The starting design was a nanobody modelled against a thioredoxin from Betaproteobacteria, with all three of its CDR loops reaching the target. Every structure and binding effect described here was computed, and only experiments could confirm them.

Target sequence: MDSPPLHLICLCAAWCGTCRDYAAVMDALRAEFPALRFSWVDVEDQADLVDPVDINDFPTLLITRDGQPVFFGILRPQADALRRLIQSQLADMPAPLTDADAVGLAQRLRDLL

Starting nanobody: QVQLQESGGGLVQPGGSLRLSCAASGSVSGIRFMGWYRQAPGKQREPVAISMSGGGTYYAEPVKGRFTISRDNAQNKVYLQMNSLKPEDTAVYYCWLRQRGDPESSWGQGTQVTVSS

Structure prediction before any mutation:
């Protein structure tokens, strides 16, 4: 248990009408994975931290392990898909991403969260 | 400051089409989001369609499949093609943008769209 748990960070904008539906999915998964950390980031409220990254759709999911990004991509709207992603990250413990956008975003958000 | 100029509103019958256009001018330094909101009488202003700097698009559920947003980055313009218009689409349509590093949105003056027999 020397590795810190995963941190699932959901990036969304206030004008995106699907954010409430995704909040319910995240709440269900929070109950299922109580050792994991879950955060919601509004990209308009935190524009200075998110602006360097081109976000192509909302919500977008960033997963970090020990402050390092291990997933950065489109959040699927289904609990099953997100559960499988979490389980894969826990089991396989893949190497951190090297994509500059994901690395920079994870670093900037670490100080906030 | 950024100025937004809308055009293309008007009166149209149900099933008809309109194309809105909006140009941004002034201190345009880096548009992050640009698109359209609308406000029907007695209702709150709501998002309609938004173009993102990375190429993605957002459409509100009531307009999916009927409205298409497109963007001319060279001219800082955005367009909204509105097809299969319904009386429920009657509203003032506002051009809207958000620039990188700017905590505030910029709004146009609005253009009236009326869908009525």
């Amino acid at each position: 248990m020397d590795s810190p748990p995963l941190h699932l960070i959901c990036l969304c904008a206030a004008w995106c009408g699907t954010c409430r539906d995704y909040a319910a999915v995240m709440d269900a998964l929070r109950a299922e994975f109580p050792a994991l950390r879950f955060s919601w980031v509004d990209v308009e409220d935190q524009a200075d931290l998110v602006d360097p990254v081109d976000i192509n759709d909302f919500p977008t999911l960033l997963i970090t392990r020990d402050g390092q990004p291990v997933f950065f991509g489109i959040l699927r709207p289904q609990a099953d898909a997100l559960r499988r992603l979490i389980q894969s990250q826990l089991a396989d413990m893949p190497a951190p991403l090297t994509d500059a956008d994901a690395v920079g975003l994870a670093q900037r958000l670490r100080d906030l969260l | 400051q950024v100025q937004l100029q809308e055009s293309g509103g008007g009166l149209v019958q149900p099933g008809g089409s309109l194309r809105l256009s909006c140009a941004a001018s002034g201190s345009v330094s880096g548009i992050r989001f640009m698109g359209w909101y609308r406000q029907a009488p007695g209702k709150q202003r709501e998002p309609v369609a938004i173009s993102m700097s990375g190429g993605g698009t957002y459409y509100a559920e009531p307009v999916k499949g009927r409205f298409t947003i497109s963007r001319d980055n060279a001219q800082n313009k955005v367009y909204l093609q509105m097809n299969s218009l319904k009386p429920e689409d009657t509203a003032v349509y506002y051009c809207w943008l958000r620039q990188r590093g700017d905590p505030e949105s910029s709004w146009g003056q609005g253009t009236q769209v009326t869908v009525s027999s």

The binder's Phe33, Pro47, Ile50, Met52, Tyr58 and Trp96 gathered around target Trp15. Nearby, binder Arg32, Arg98 and Arg100 formed salt bridges with target Asp51, Glu44 and Asp54, respectively. Each candidate was built from the best design so far, called the template, and compared with it.

The first candidate changed Gly54 to Thr and Tyr58 to Ser in CDR2. Gly54 had grazed target Asp54 and Asn56, while Tyr58 lay against target Trp15 and Cys16. With these mutations, binding would probably be compromised. No reliable pose emerged, though losing the tyrosine ring plausibly cost packing.

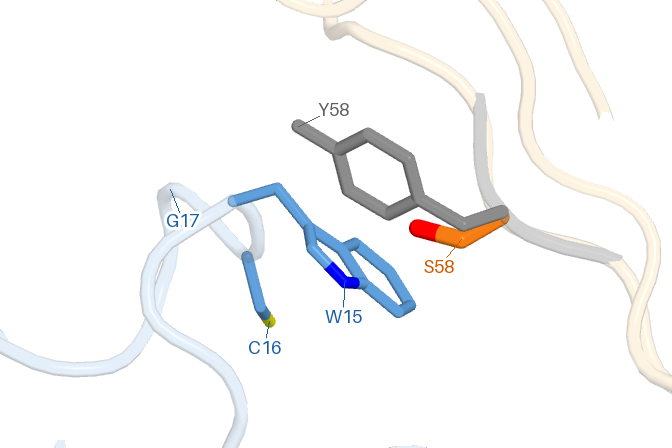
Tyr58 to Ser, overlaid on the template's pose, with the old side chain gray, the new one orange, and target Trp15, Cys16 and Gly17 blue. Throughout, dashed lines are the polar contacts of just the one model drawn; the description keeps to bonds found in a majority of the models.

Next came Arg32 to Asn in CDR1 and Gly56 to Glu in CDR2. Arg32 had paired with target Asp51 and hydrogen-bonded to the Val43 backbone, and Gly56 had brushed target Asn56. Predicted binding dropped. The binder's placement was uncertain, but removing a positive charge and adding a negative one probably suited this acidic surface poorly.

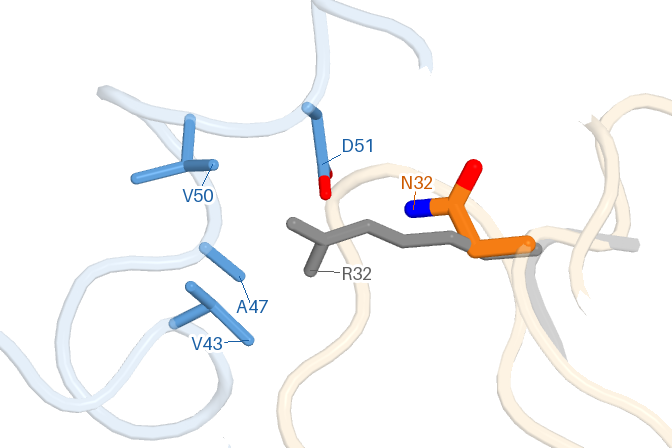
Arg32 to Asn, overlaid near target Val43 and Asp51.

The third candidate changed both Arg98 and Arg100 to Asn in CDR3. Beyond their salt bridges, these arginines had hydrogen-bonded to the backbones of target Glu44 and Asp51, respectively. Binding was expected to be poorer. The complex could not be modelled with confidence, but short, neutral asparagine cannot replace either salt bridge.

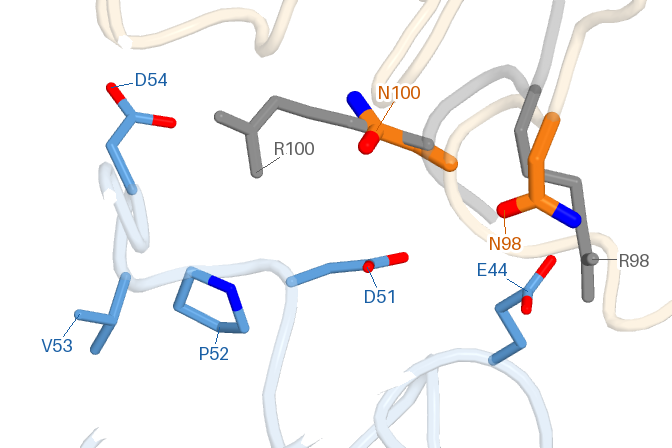
Arg98 to Asn and Arg100 to Asn, with target Glu44, Asp51 and Asp54.

Phe33 to Trp, Gly56 to Ser and Arg100 to Asp were tried together. Phe33 had rested on target Trp15 and Phe58, Gly56 beside target Asn56, and Arg100 against target Asp51 and Asp54. The association was predicted to weaken. Without a dependable pose, crowding by the larger ring and repulsion of the new aspartate both remained possible causes.

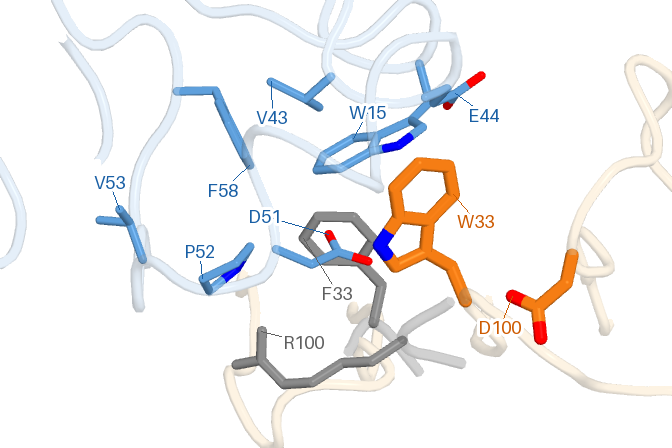
Phe33 to Trp and Arg100 to Asp, with target Trp15, Asp51 and Phe58.

Another candidate combined Gly56 to Ala, at the light contact with target Asn56, and Arg100 to Gln, at the salt bridge to target Asp54. It was computed to bind more loosely than the template. Its geometry was unresolved, and either lost glycine flexibility or lost arginine contacts could have contributed.

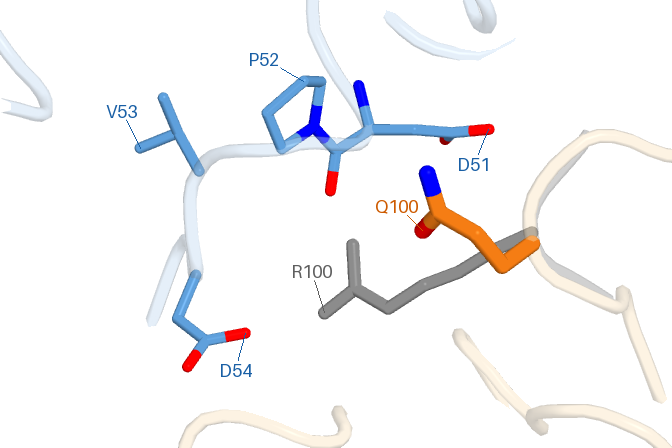
Arg100 to Gln, overlaid near target Asp51 and Asp54.

Gly56 to Tyr was then paired with Gly101 to Lys. Gly56 had only skimmed target Asn56, whereas the backbone of Gly101 had hydrogen-bonded to target Asp51. This variant was predicted to bind worse, and it found no convincing pose. Glycine permits backbone shapes that other residues resist, so either loop may have been strained.

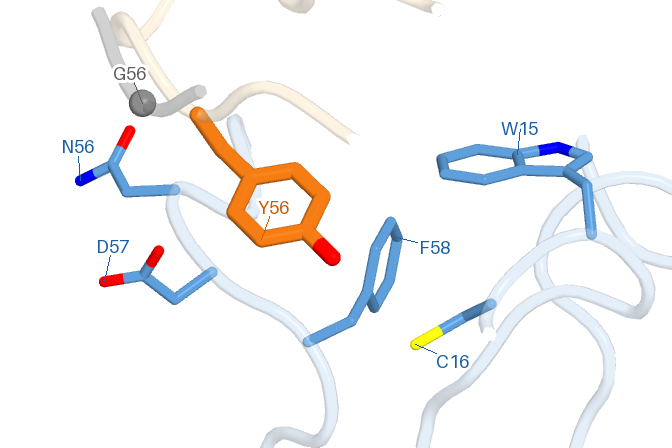
Gly56 to Tyr, with target Trp15, Asn56 and Asp57.

The seventh candidate carried Arg32 to Ser and Tyr58 to Trp. The arginine had engaged target Val43 and Asp51, and the tyrosine target Trp15 and Cys16. By the prediction, binding would be impaired, so the starting design remained the template. The new contacts were unclear, although serine could not keep the salt bridge and tryptophan may have fitted awkwardly.

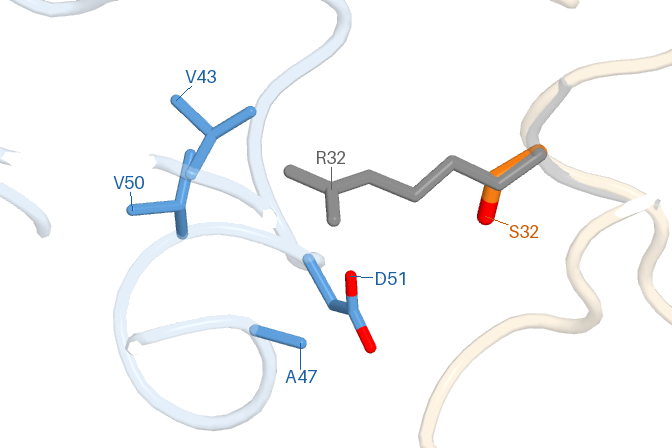
Arg32 to Ser, overlaid near target Val43 and Asp51.

Arg100 to Ala and Glu104 to Asp followed, both in CDR3. Arg100 had linked target Asp54 and the Asp51 backbone, while Glu104 had no lasting contact with the target. Predicted binding rose sharply, and both mutations entered the template.

Ala100 itself hardly reached target Asp51, and the new interactions appeared elsewhere. Binder Arg32 gained a salt bridge to target Asp54 and moved its hydrogen bond from the backbone of target Val43 to that of Ile55. The backbone of binder Gly54 also bonded to target Asn56. Removing Arg100 may have let Arg32 settle between the two aspartates. Yet Asn, Asp and Gln had also removed it, in other combinations, without benefit, and a contribution from Asp104 could not be excluded.

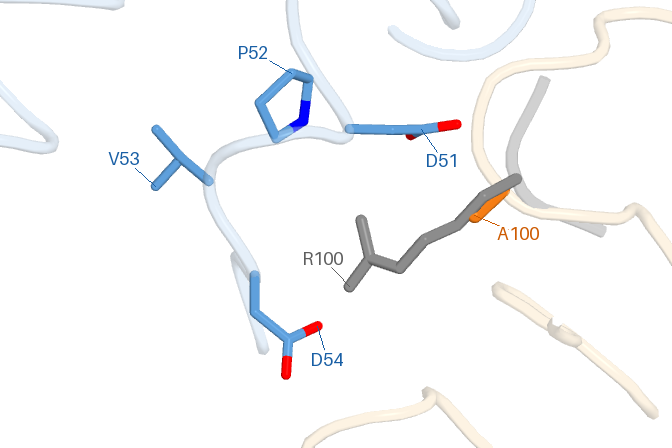
Arg100 to Ala, with target Asp51 and Asp54.

On this template, a candidate changed Tyr58 to Asn, Pro103 to Leu and Ser105 to Gly. Tyr58 had covered target Trp15 and Cys16 and hydrogen-bonded to the backbones of Trp15 and Gly17. In CDR3, Pro103 had grazed target Glu44 and Ala47, and Ser105 had no steady partner. The interaction was expected to weaken. Asn58 kept only the packing against target Trp15, Leu103 added a faint touch on target Asp45, and Gly105 stayed clear. The lost tyrosine contacts seemed the likeliest cause.

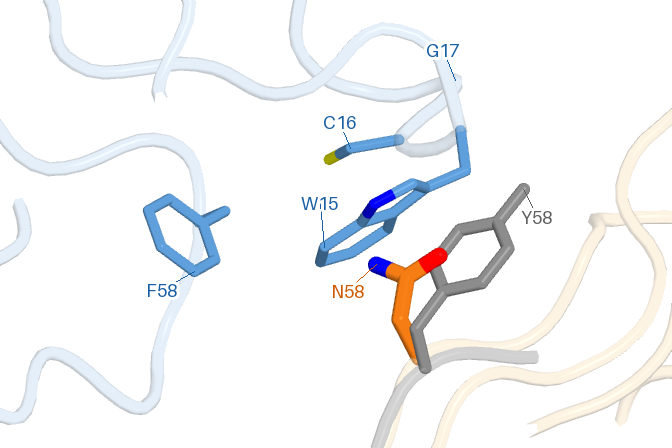
Tyr58 to Asn, with target Trp15, Cys16 and Gly17.

Arg32 to His and Met52 to His came next. Arg32 had held target Asp51, Asp54 and the Ile55 backbone, and Met52 in CDR2 had nestled against target Trp15, Asn56 and Phe58. The candidate was computed to be far looser than the template and could not be placed reliably. Histidine, being rigid and mostly neutral, probably supplied neither arginine's charge nor methionine's pliable nonpolar surface.

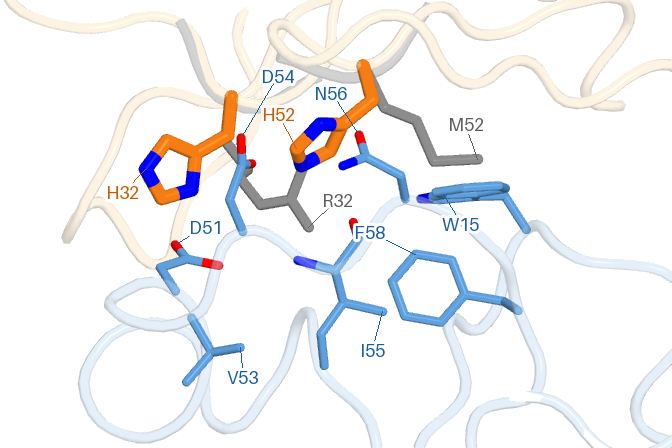
Arg32 to His and Met52 to His, overlaid near target Trp15, Asp51, Asp54 and Phe58.

Met52 to Lys and Trp96 to Lys altered two residues that had both pressed against target Trp15, from CDR2 and CDR3. The variant was predicted to bind much worse. No trustworthy pose resulted, but burying charges in a hydrophobic cluster is usually costly, even on an acidic target.

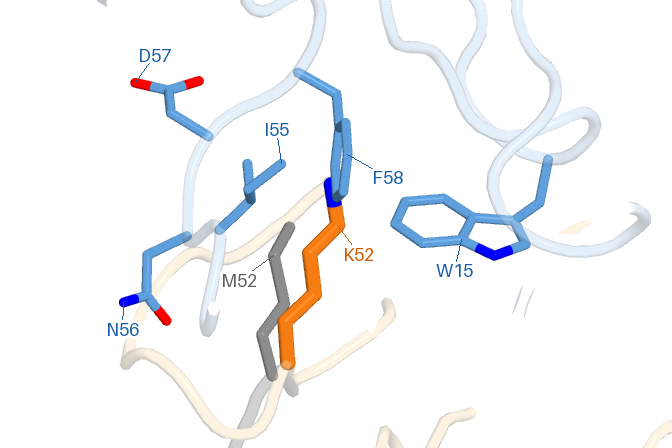
Met52 to Lys, overlaid near target Trp15, Asn56 and Phe58.

The twelfth candidate changed Ala100 to Ser and Asp102 to Ser. Both had lightly touched target Asp51, and Asp102 also target Ala47. With these mutations, modelled binding was severely compromised. The serines made only glancing contacts, while binder Tyr58 lost its hydrogen bond to target Gly17 and binder Arg98 its salt bridge to target Asp51. The local contacts did not explain so large an effect, which may have reflected a shift in CDR3.

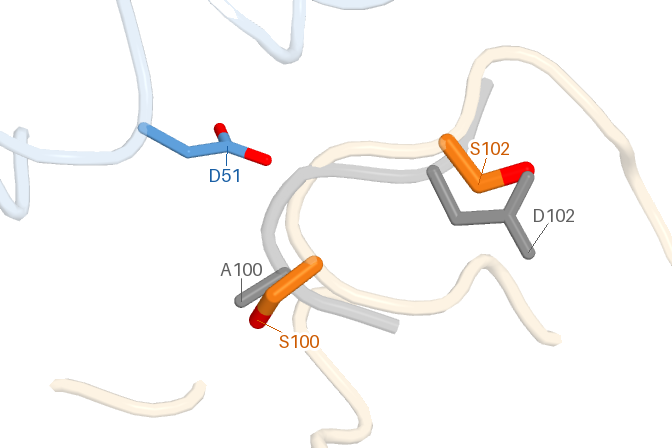
Ala100 to Ser and Asp102 to Ser, with target Asp51.

Tyr58 to Val was tested with Arg98 to Leu. Tyr58 had lain along target Trp15 through Gly17, and Arg98 had bridged target Glu44 and Asp51. Predicted binding fell steeply, leaving no well-defined complex. Neither nonpolar replacement could make side-chain hydrogen bonds or salt bridges, which probably mattered.

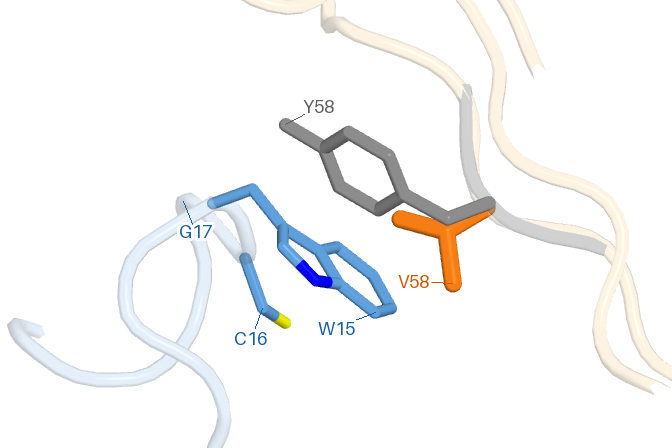
Tyr58 to Val, overlaid near target Trp15, Cys16 and Gly17.

Another candidate changed Arg98 to Glu, at those same salt bridges, and Asp102 to Ile, at the faint contacts with target Ala47 and Asp51. Binding was expected to be far poorer. The pose was doubtful, but a glutamate facing target Glu44 and Asp51 would presumably be repelled.

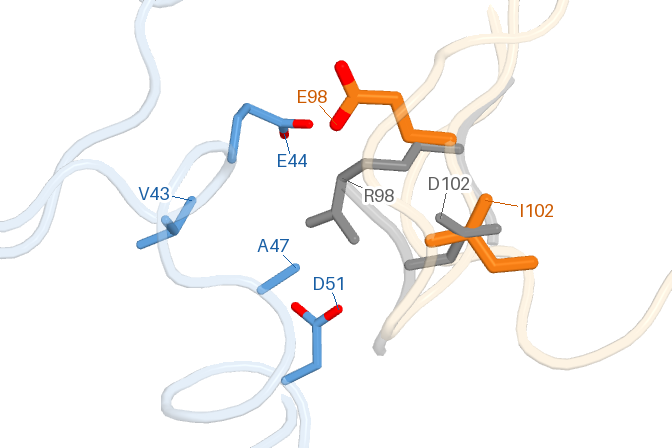
Arg98 to Glu and Asp102 to Ile, overlaid near target Glu44, Ala47 and Asp51.

Ala100 to Tyr was then combined with Pro103 to Leu and Ser105 to Gly. Ala100 had just reached target Asp51, Pro103 had skimmed target Glu44 and Ala47, and Ser105 had made no stable contact. The association was predicted to strengthen, and all three mutations joined the template.

Tyr100 lay against target Asp51 and Asp54 and hydrogen-bonded to the latter. Binder Arg32 now also packed against that aspartate, while binder Ser53 lost its hydrogen bond to it. Leu103 brushed target Glu44 through Ala47, and Gly105 remained unengaged. Tyrosine plausibly helped by adding contact without a second positive charge near Arg32, although its effect was not isolated. Leu103 and Gly105 had earlier accompanied a predicted loss, a reminder that a grouped result does not judge each mutation.

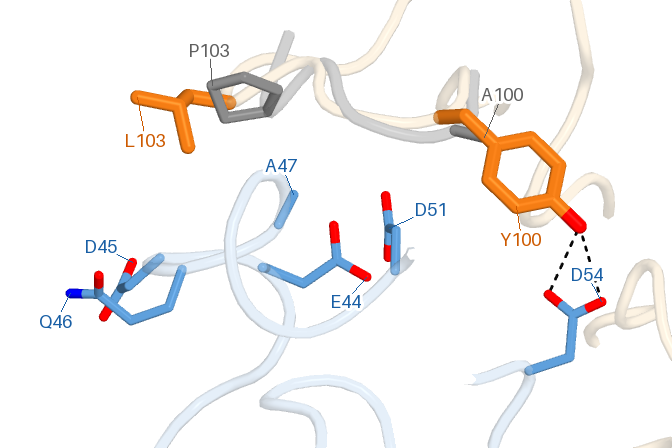
Ala100 to Tyr and Pro103 to Leu, with target Glu44 through Ala47, Asp51 and Asp54.

The next candidate carried Ile50 to Met in CDR2 and Tyr100 to Arg. Ile50 had leaned on target Trp15, and Tyr100 on target Asp51 and Asp54. It was computed to bind far more loosely than the template, with no secure placement. Arginine may have competed with binder Arg32 for the aspartates, or methionine may have disturbed the packing around target Trp15.

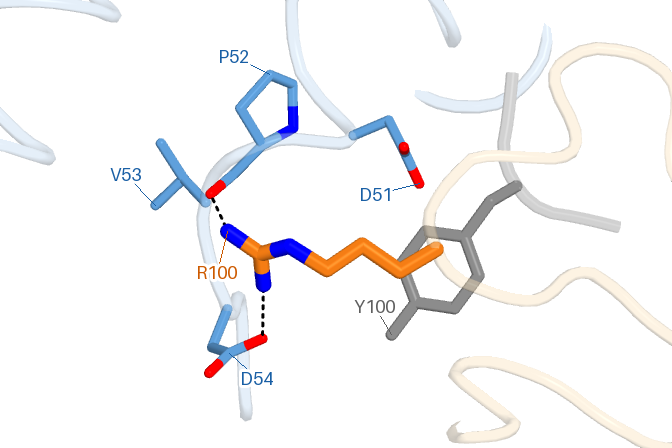
Tyr100 to Arg, with target Asp51 and Asp54.

Phe33 to Pro, Met52 to Val and Tyr100 to Leu were made together. Phe33 had contacted target Trp15, Val43, Glu44 and Phe58, Met52 target Trp15, Asn56 and Phe58, and Tyr100 the two target aspartates. This variant was predicted to bind much worse. Its contacts could not be assigned, but the smaller side chains probably left gaps, and proline may have distorted CDR1.

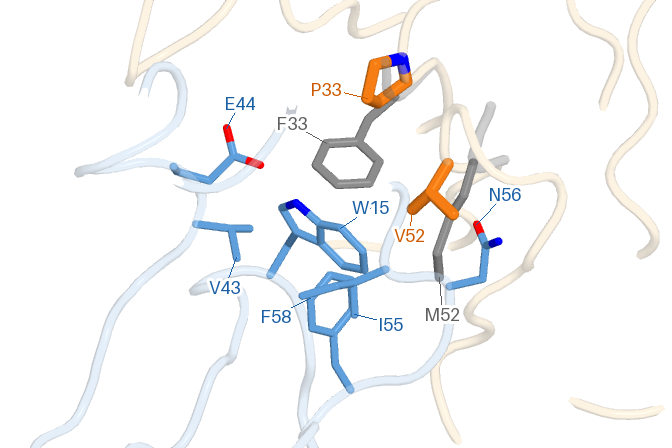
Phe33 to Pro and Met52 to Val, overlaid near target Trp15, Val43 and Phe58.

The best design overall was therefore the fifteenth candidate, which differed from the start by Arg100 to Tyr, Pro103 to Leu, Glu104 to Asp and Ser105 to Gly, all in CDR3. Its predicted binding was far better than the starting design's, though confidence in the modelled interface was only moderate.

Final nanobody: QVQLQESGGGLVQPGGSLRLSCAASGSVSGIRFMGWYRQAPGKQREPVAISMSGGGTYYAEPVKGRFTISRDNAQNKVYLQMNSLKPEDTAVYYCWLRQYGDLDGSWGQGTQVTVSS

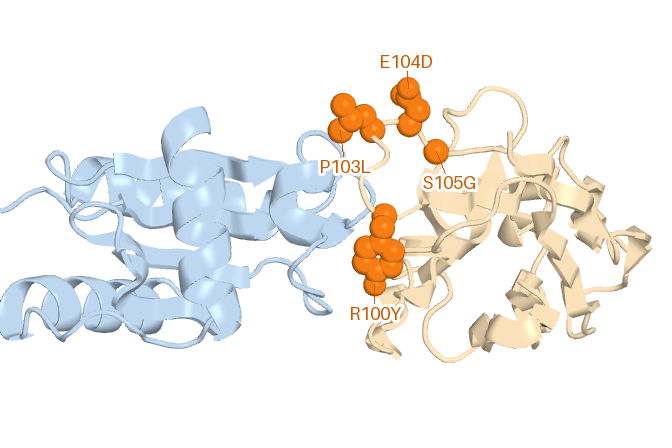
The final complex, with the target pale blue, the binder pale orange, and side chains that differ from the start as orange spheres.

The predictions favored a binder that surrounded target Trp15 with aromatic and nonpolar side chains: Phe33, Pro47, Ile50, Met52, Trp96 and Tyr58, the last also hydrogen-bonding to the target backbone. For the acidic patch, they favored arginine at binder position 32, facing target Asp51 and Asp54, and at position 98, facing target Glu44 and Asp51. Binder position 100 did best as tyrosine, with alanine also part of a large predicted gain, so an existing salt bridge was not always worth keeping.

They also favored retaining the binder's Asp102 and its glycines at 54, 56 and 101, of which Gly54 and Gly101 bonded to the target through their backbones. They disfavored charged or smaller residues around target Trp15, new acidic residues facing the target's carboxylates, and any replacement tried for binder Arg32, Tyr58 or Arg98. Because every candidate carried several mutations, each of these single-position preferences remained an inference.